# Exploring a minibinder's interface with a DjlA-type domain

The target's only cysteine sits on a helix in the binding site, among aspartates and hydrophobic side chains. This target is a co-chaperone DjlA N-terminal domain-containing protein from Chromatiaceae, and its designed partner was a 65-residue minibinder.

Target sequence: MSTLELTPYPDNSAEALLRVITLFIVSDGEVADGEVEILDDLGVFETLGVDHNRFAEVFDAYCDDLIAHAGTSRYVGLNDLEWIDAVLAPVTEVSRRRMLARVLLLVARADGHFADSELAIYRRILERWEIDLDSLAEAD

Starting binder sequence: SRQRFFWQFLEWYPEARRSGRFTREAFERFLEDYIEEYGEDPEEFYRELRGSQAYALFEWFLRRQ

The two are predicted to dock like this:
């Protein structure tokens, strides 16, 4: 299902990873205060070698792509497994997958709770990236 | 509803940035337009706005311009 019109990013690029983060934080779940601020605290942008403006550009492109995908069915994209899978597909390296899965877990639990939609998306991520949740507690 | 507002924000946000009009004043105008179009109670809307994802994202990106 890679025929969806997503902005083309190189596999395992910083942009591809930032877009997964964007997918997660714009889900229809309850918003934990400080989700975007946690990204700064965790040093995500430094780790990926990008600045905040690059993240803003990825966020802008994601909004455009999501709205175009949804068309007149404005809520489809947030629960659309084909959309989620397409966003996840460019991230293929195990180390980047695991790093991002840890980041998202921390983002989602900033106040100690997953929203239902965030949990659903996170479960899909673990499934598609073949990550055992218990394994994330282990060091690499 | 919260979902409708958030989708309107996602439509508004990229254009505001591309046009160079990503400012607090423009966001306030967006909010006023939204309230008027959908007949929201302004007092209730602004009370709920502060805890919304759209507001958090707006403030975060604005601070980093």
């Amino acid at each position: 299902m890679s025929t969806l019109e997503l902005t083309p990013y190189p596999d395992n690029s910083a942009e591809a990873l930032l877009r997964v983060i964007t997918l997660f934080i714009v889900s229809d779940g309850e918003v934990a205060d400080g989700e975007v601020e946690i990204l700064d605290d965790l040093g995500v942008f430094e780790t990926l070698g990008v600045d905040h403006n690059r993240f803003a550009e990825v966020f802008d492109a994601y909004c455009d792509d999501l709205i175009a995908h949804a068309g007149t069915s404005r809520y489809v994209g947030l629960n659309d497994l084909e959309w989620i899978d397409a966003v996840l597909a460019p991230v293929t390296e195990v180390s980047r997958r695991r790093m991002l899965a840890r980041v998202l877990l921390l983002v989602a639990r900033a106040d100690g709770h997953f929203a239902d939609s965030e949990l659903a998306i996170y479960r899909r991520i673990l499934e598609r990236w073949e990550i055992d949740l218990d394994s994330l507690a282990e060091a690499d | 509803s919260r979902q409708r507002f958030f989708w309107q924000f996602l439509e508004w946000y990229p254009e505001a940035r591309r046009s160079g009009r990503f400012t607090r004043e423009a966001f306030e105008r967006f909010l006023e337009d939204y309230i008027e179009e959908y007949g929201e109670d302004p007092e209730e809307f602004y009370r709920e706005l502060r805890g919304s994802q759209a507001y958090a994202l707006f403030e975060w990106f604005l601070r980093r311009q």

All structures and binding effects described here were computed, and none were measured.

In the starting model, binder helix 1 lay along the target's C63 and its neighbours D60, D64 and I67. Helix 4 met the target's F55 and F59 and a stretch around D40. Each variant was made from, and compared with, the best design so far, called the current lead.

## 1. E11→Q and Q53→K

When E11→Q and Q53→K went into the binder together, predicted affinity for the target rose. On helix 1, Q11 still rested against the target's I67 but gave up the salt bridge that E11 had made to R74.

On helix 4, Q53 had offered only a hydrogen bond to the backbone of target I25. K53 kept it, added another to the D28 backbone, packed against I25, G29 and V31, and formed salt bridges with D28, E35 and E118. A positive charge plausibly suited this acidic cluster, although the comparison could not separate the mutations. Both were carried forward.

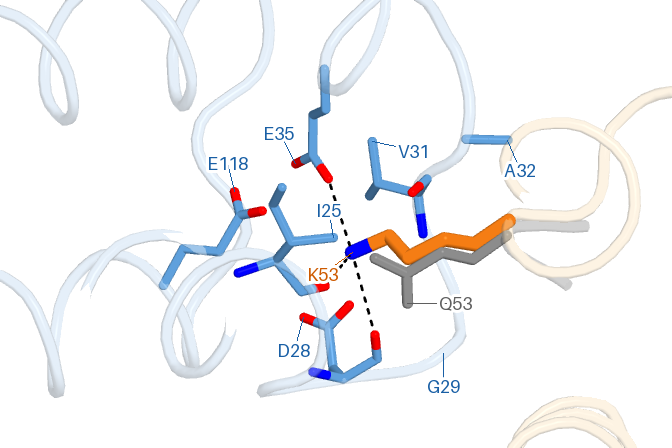
Q53→K is shown with the old side chain in gray, the new one in orange, and target residues including I25, D28, E35 and E118 in blue. In every panel, a dashed line is a polar contact in that particular model; only those that persist from model to model count as bonds in the text.

## 2. K53→Q

In the K53→Q variant, modelled binding was weaker than in the current lead. Glutamine retained the hydrogen bond to the target's I25 backbone but lost lysine's salt bridges and packing. Because binder Q11 stayed in place, this reversal isolated position 53 and showed that lysine contributed in its own right. K53 was kept.

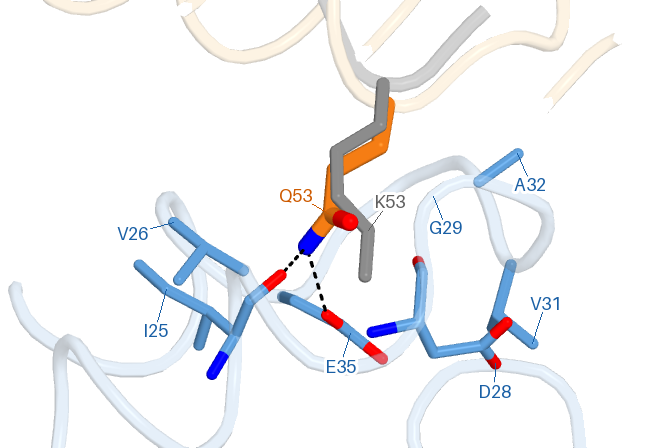
K53→Q is shown near target I25, D28, V31 and E35.

## 3. F61→Y

Next came F61→Y, which worsened predicted binding. Either ring on helix 4 lay against the target's F55, A56 and F59. Elsewhere, binder Y13 and P14 lost their packing against target D60, and binder K53 lost touch with V31. The added hydroxyl may have been awkward on this nonpolar patch, shifting the binder's fit. The lead retained F61.

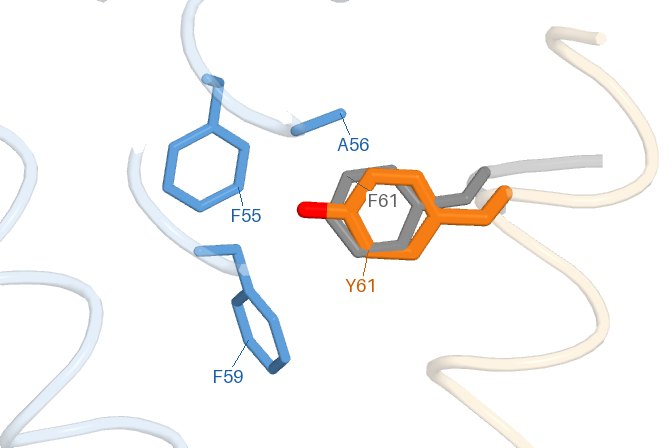
F61→Y is shown with target F55, A56 and F59.

## 4. Q11→D

The Q11→D mutant was expected to bind less avidly than the current lead. Aspartate restored a salt bridge to the target's R74 but no longer lay against I67, and binder K53 lost its contact with V31. The charge pair apparently could not make up for the packing of a longer side chain, so Q11 stayed.

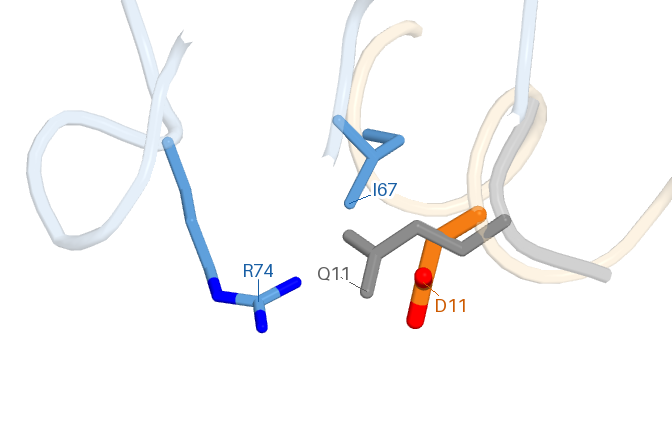
Q11→D is shown with target I67 and R74.

## 5. W7→L and W60→L

Together, W7→L and W60→L appeared highly detrimental to predicted binding. W7 on helix 1 had covered the target's L66, I67, A70 and R74. W60 on helix 4 had nestled among target V36, E37, D40, F45, H52 and F55, hydrogen bonding to D40 and the V36 backbone.

The double mutant could not be placed reliably on the target, leaving its contacts unknown. Leucine is smaller than tryptophan and its side chain cannot hydrogen bond, which may explain the loss, but neither mutation could be blamed individually. Both were dropped.

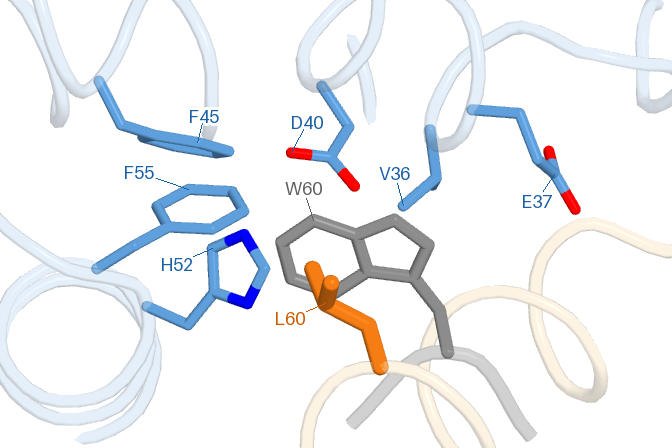
W60→L is shown with target V36, E37, D40, F45, H52 and F55.

## 6. R17→N

The bottom line on R17→N was poorer predicted binding. Arginine on helix 1 had both packed against the target's D60 and paired with its charge. The shorter, neutral asparagine only grazed D60, and binder P14 also lost contact with it. Reach and charge probably both mattered, and R17 remained.

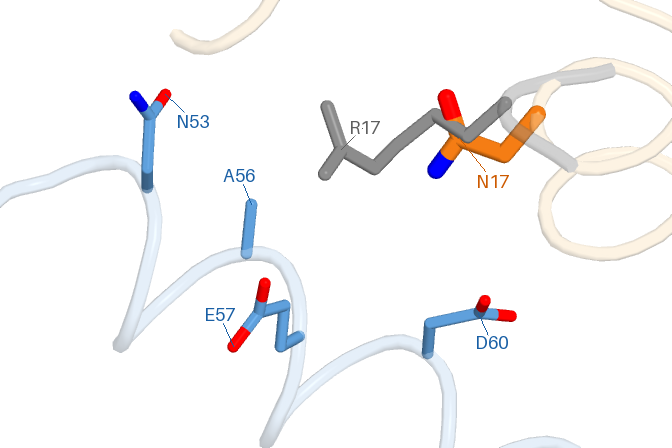
R17→N is shown with target N53, A56, E57 and D60.

## 7. W60→Y

When W60→Y was put into the binder, computed affinity rose. Tyrosine preserved the hydrogen bond to target D40 and the packing against V36, E37, D40 and F55. It gave up F45, H52 and the hydrogen bond to the V36 backbone.

These contacts alone did not explain the gain, though a smaller aromatic ring that still donated a hydrogen bond may have fitted more comfortably. Y60 joined Q11 and K53 in the current lead.

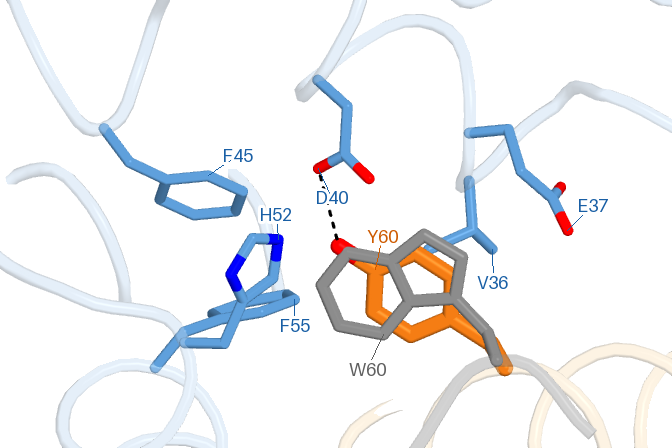
W60→Y is shown among target V36, E37, D40, F45, H52 and F55.

## 8. W7→Y

In the W7→Y variant, predicted binding was about as strong as in the current lead. Tyrosine still met the target's L66, I67 and R74, while exchanging A70 for G71, T72 and Y75. Its hydrogen bond moved from the backbone of R74 to that of G71. This region seemed to accept either aromatic donor, and with no clear gain, W7 stayed.

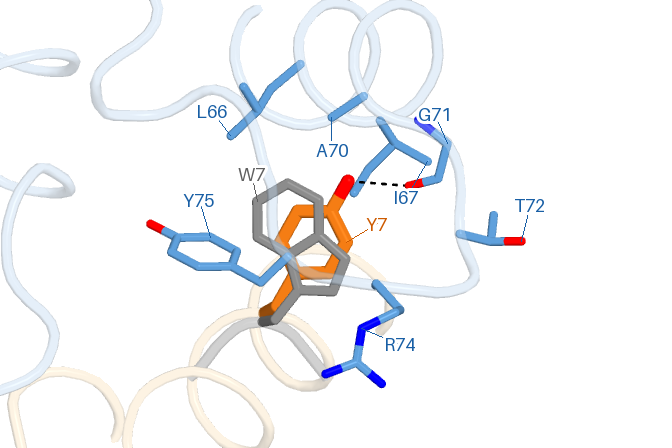
W7→Y is shown near target L66, I67, G71, R74 and Y75.

## 9. F61→Y alongside Y60

F61→Y, tried now in the lead carrying Y60, greatly worsened modelled binding. Y61 touched the target's F55 and A56 but lost F59, and the neighbouring binder Y60 lost F55. New hydrogen bonds, from binder Q11 to the target's T72 backbone and from Y60 to target H52, did not compensate.

Losses in both backgrounds suggested that this patch preferred a ring without a hydroxyl. F61 was retained.

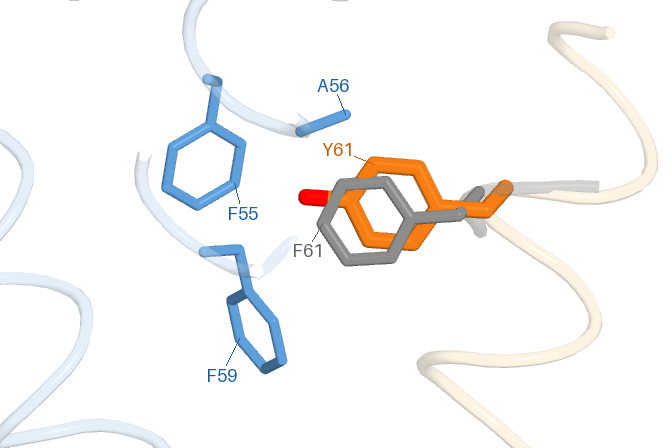
F61→Y is shown beside target F55, A56 and F59.

## 10. P14→K

The P14→K mutant was predicted to bind far less avidly than the current lead. Proline on helix 1 had sat against the target's D60 and C63, whereas lysine reached D64 and I67 and formed a salt bridge with D64.

Meanwhile, binder R18 lost its own bridge to D64, and binder L10 and Y60 lost packing against target C63 and D40, respectively. The long side chain may have crowded a close approach between helices while merely replacing an existing charge pair. It was not kept.

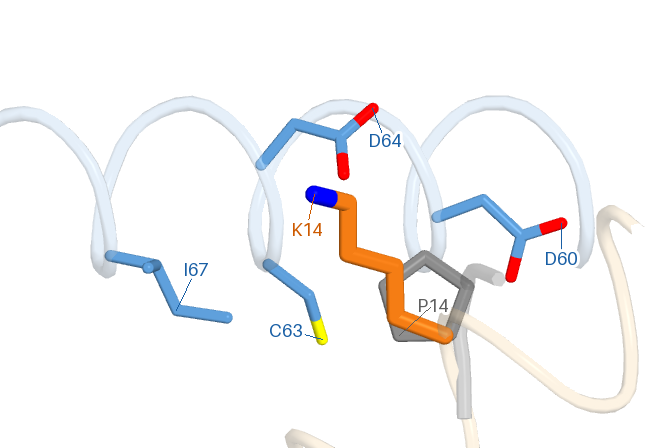
P14→K is shown with target D60, C63, D64 and I67.

## 11. L10→K

L10→K appeared detrimental to computed binding. Lysine on helix 1 maintained leucine's contact with target C63 and added L66. On helix 4, L57 gained target V36, while K53 lost its packing against I25. The likely cost was placing a charge in nonpolar surroundings with no acidic partner. The lead kept L10.

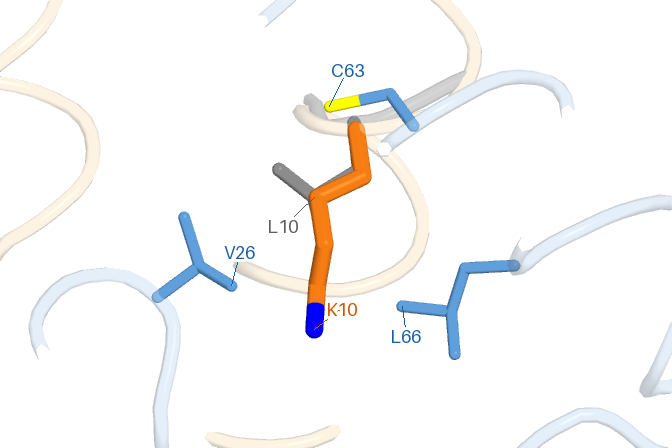
L10→K is shown with target V26, C63 and L66.

## 12. K53→V

For K53→V, the upshot was much poorer predicted binding. In this lead's model, K53 packed against target I25 and hydrogen bonded to its backbone, without the salt bridges seen earlier. Valine lay instead against the target's G29, E30 and V31, while binder G51 gained a backbone hydrogen bond with V31 and binder L57 reached V36.

Valine's side chain can neither donate a hydrogen bond nor complement the nearby acids, which probably outweighed these additions. K53 stayed.

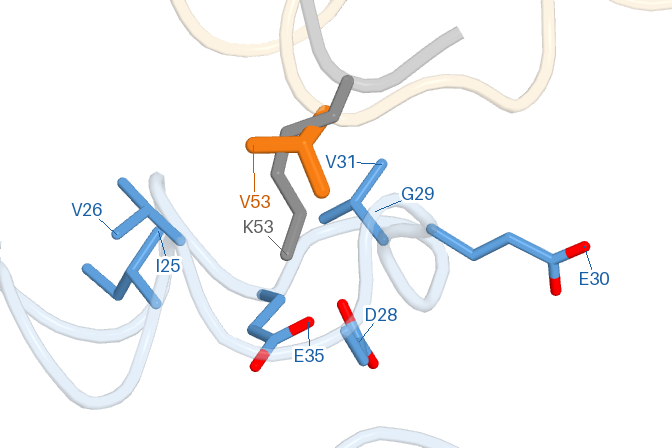
K53→V is shown near target I25, G29, E30 and V31.

## 13. Q11→Y

When Q11→Y was introduced, predicted affinity fell. Tyrosine rested on the target's I67 as glutamine had, so its bulk brought no new partner, and binder P14 lost contact with target D60. These small changes did not clearly account for the result. Q11 was retained.

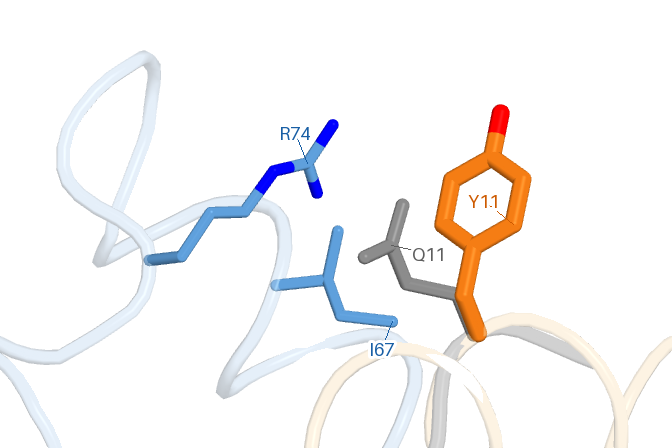
Q11→Y is shown beside target I67 and R74.

## 14. P14→A

In the P14→A variant, modelled binding was stronger than in the current lead. Proline had packed against target D60 and C63, whereas alanine only brushed C63, D64 and I67. Elsewhere in the binder, Y13 gained contact with C63 as L10 lost it, K53 formed a salt bridge with target E118, and L57 reached target V36.

Alanine favors a regular helix, which proline tends to disrupt, and it lacks lysine's bulk. It may therefore have let other residues settle better. A14 was carried forward.

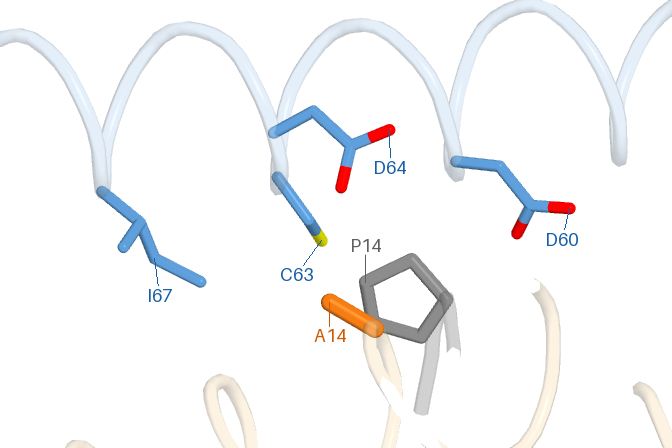
P14→A is shown with target D60, C63, D64 and I67.

## 15. R17→I

Then came R17→I, which worsened computed binding. Isoleucine still touched the target's D60 but could not form a salt bridge. Binder L57 and Y60 also lost contact with target I25 and E37, respectively. Together with the asparagine result, this suggested that arginine's charge mattered, and R17 stayed.

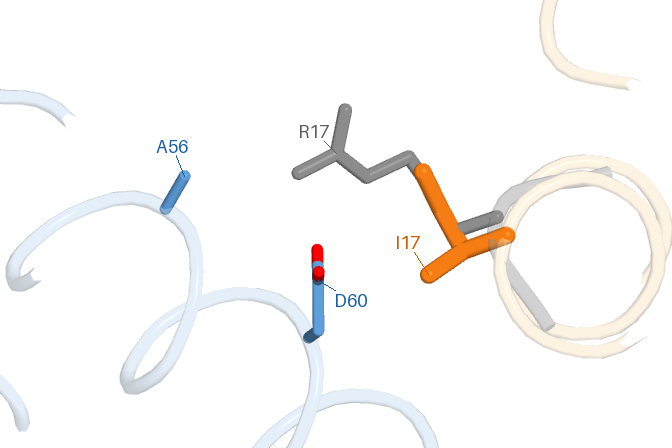
R17→I is shown with target A56 and D60.

## 16. E37→Y

The E37→Y mutant was expected to bind much as the current lead did. This was the binder's own E37, on helix 2, distinct from the target residue with the same number. Neither glutamate nor tyrosine made lasting contact with the target, which probably explained the neutral result. The mutation was not adopted.

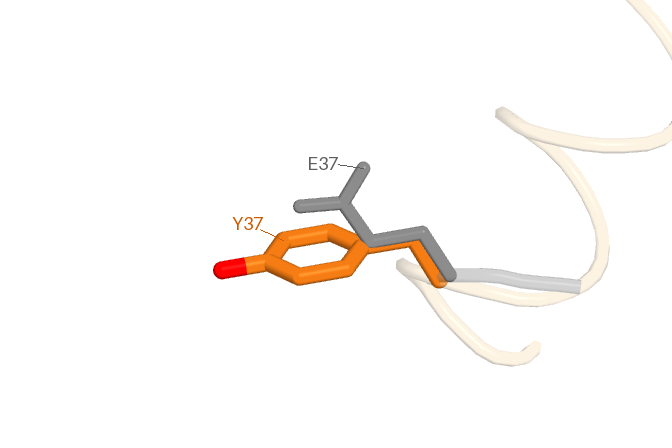
Binder E37→Y is shown, with no target residue close enough to draw.

## What the predictions favor

The best design overall was variant 14, carrying E11→Q, P14→A, Q53→K and W60→Y. Its predicted binding was far better than that of the starting binder, and its interface was modelled with confidence.

Final binder sequence: SRQRFFWQFLQWYAEARRSGRFTREAFERFLEDYIEEYGEDPEEFYRELRGSKAYALFEYFLRRQ

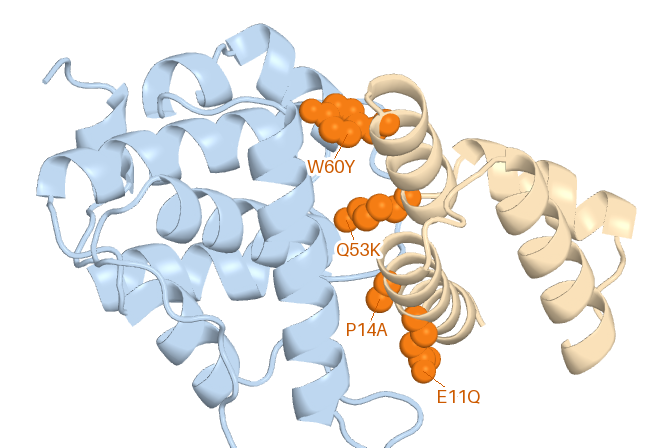
The whole final complex is shown with the target in pale blue, the binder in pale orange, and side chains that differ from the start as orange spheres.

The predictions favor a binder that covers the target's nonpolar patches and meets its acids with positive charges. On helix 4, that means lysine at 53 for the target's I25 backbone, E35 and E118, tyrosine at 60 for V36 and D40, and phenylalanine at 61 for F55, A56 and F59.

On helix 1, they favor tryptophan or tyrosine at 7, leucine over lysine at 10, glutamine over aspartate or tyrosine at 11, a small alanine at 14, and arginine at 17 for target D60. Binder Q3, F6, Y13, R18, L57 and R64 also lined the final interface but were never varied.

The predictions argue against removing the charge at 17 or 53, adding a hydroxyl at 61, placing lysine near the target's C63, or replacing the aromatics at 7 and 60 together with leucine. They also favor judging the whole interface, since a new salt bridge or hydrogen bond could still accompany weaker predicted binding.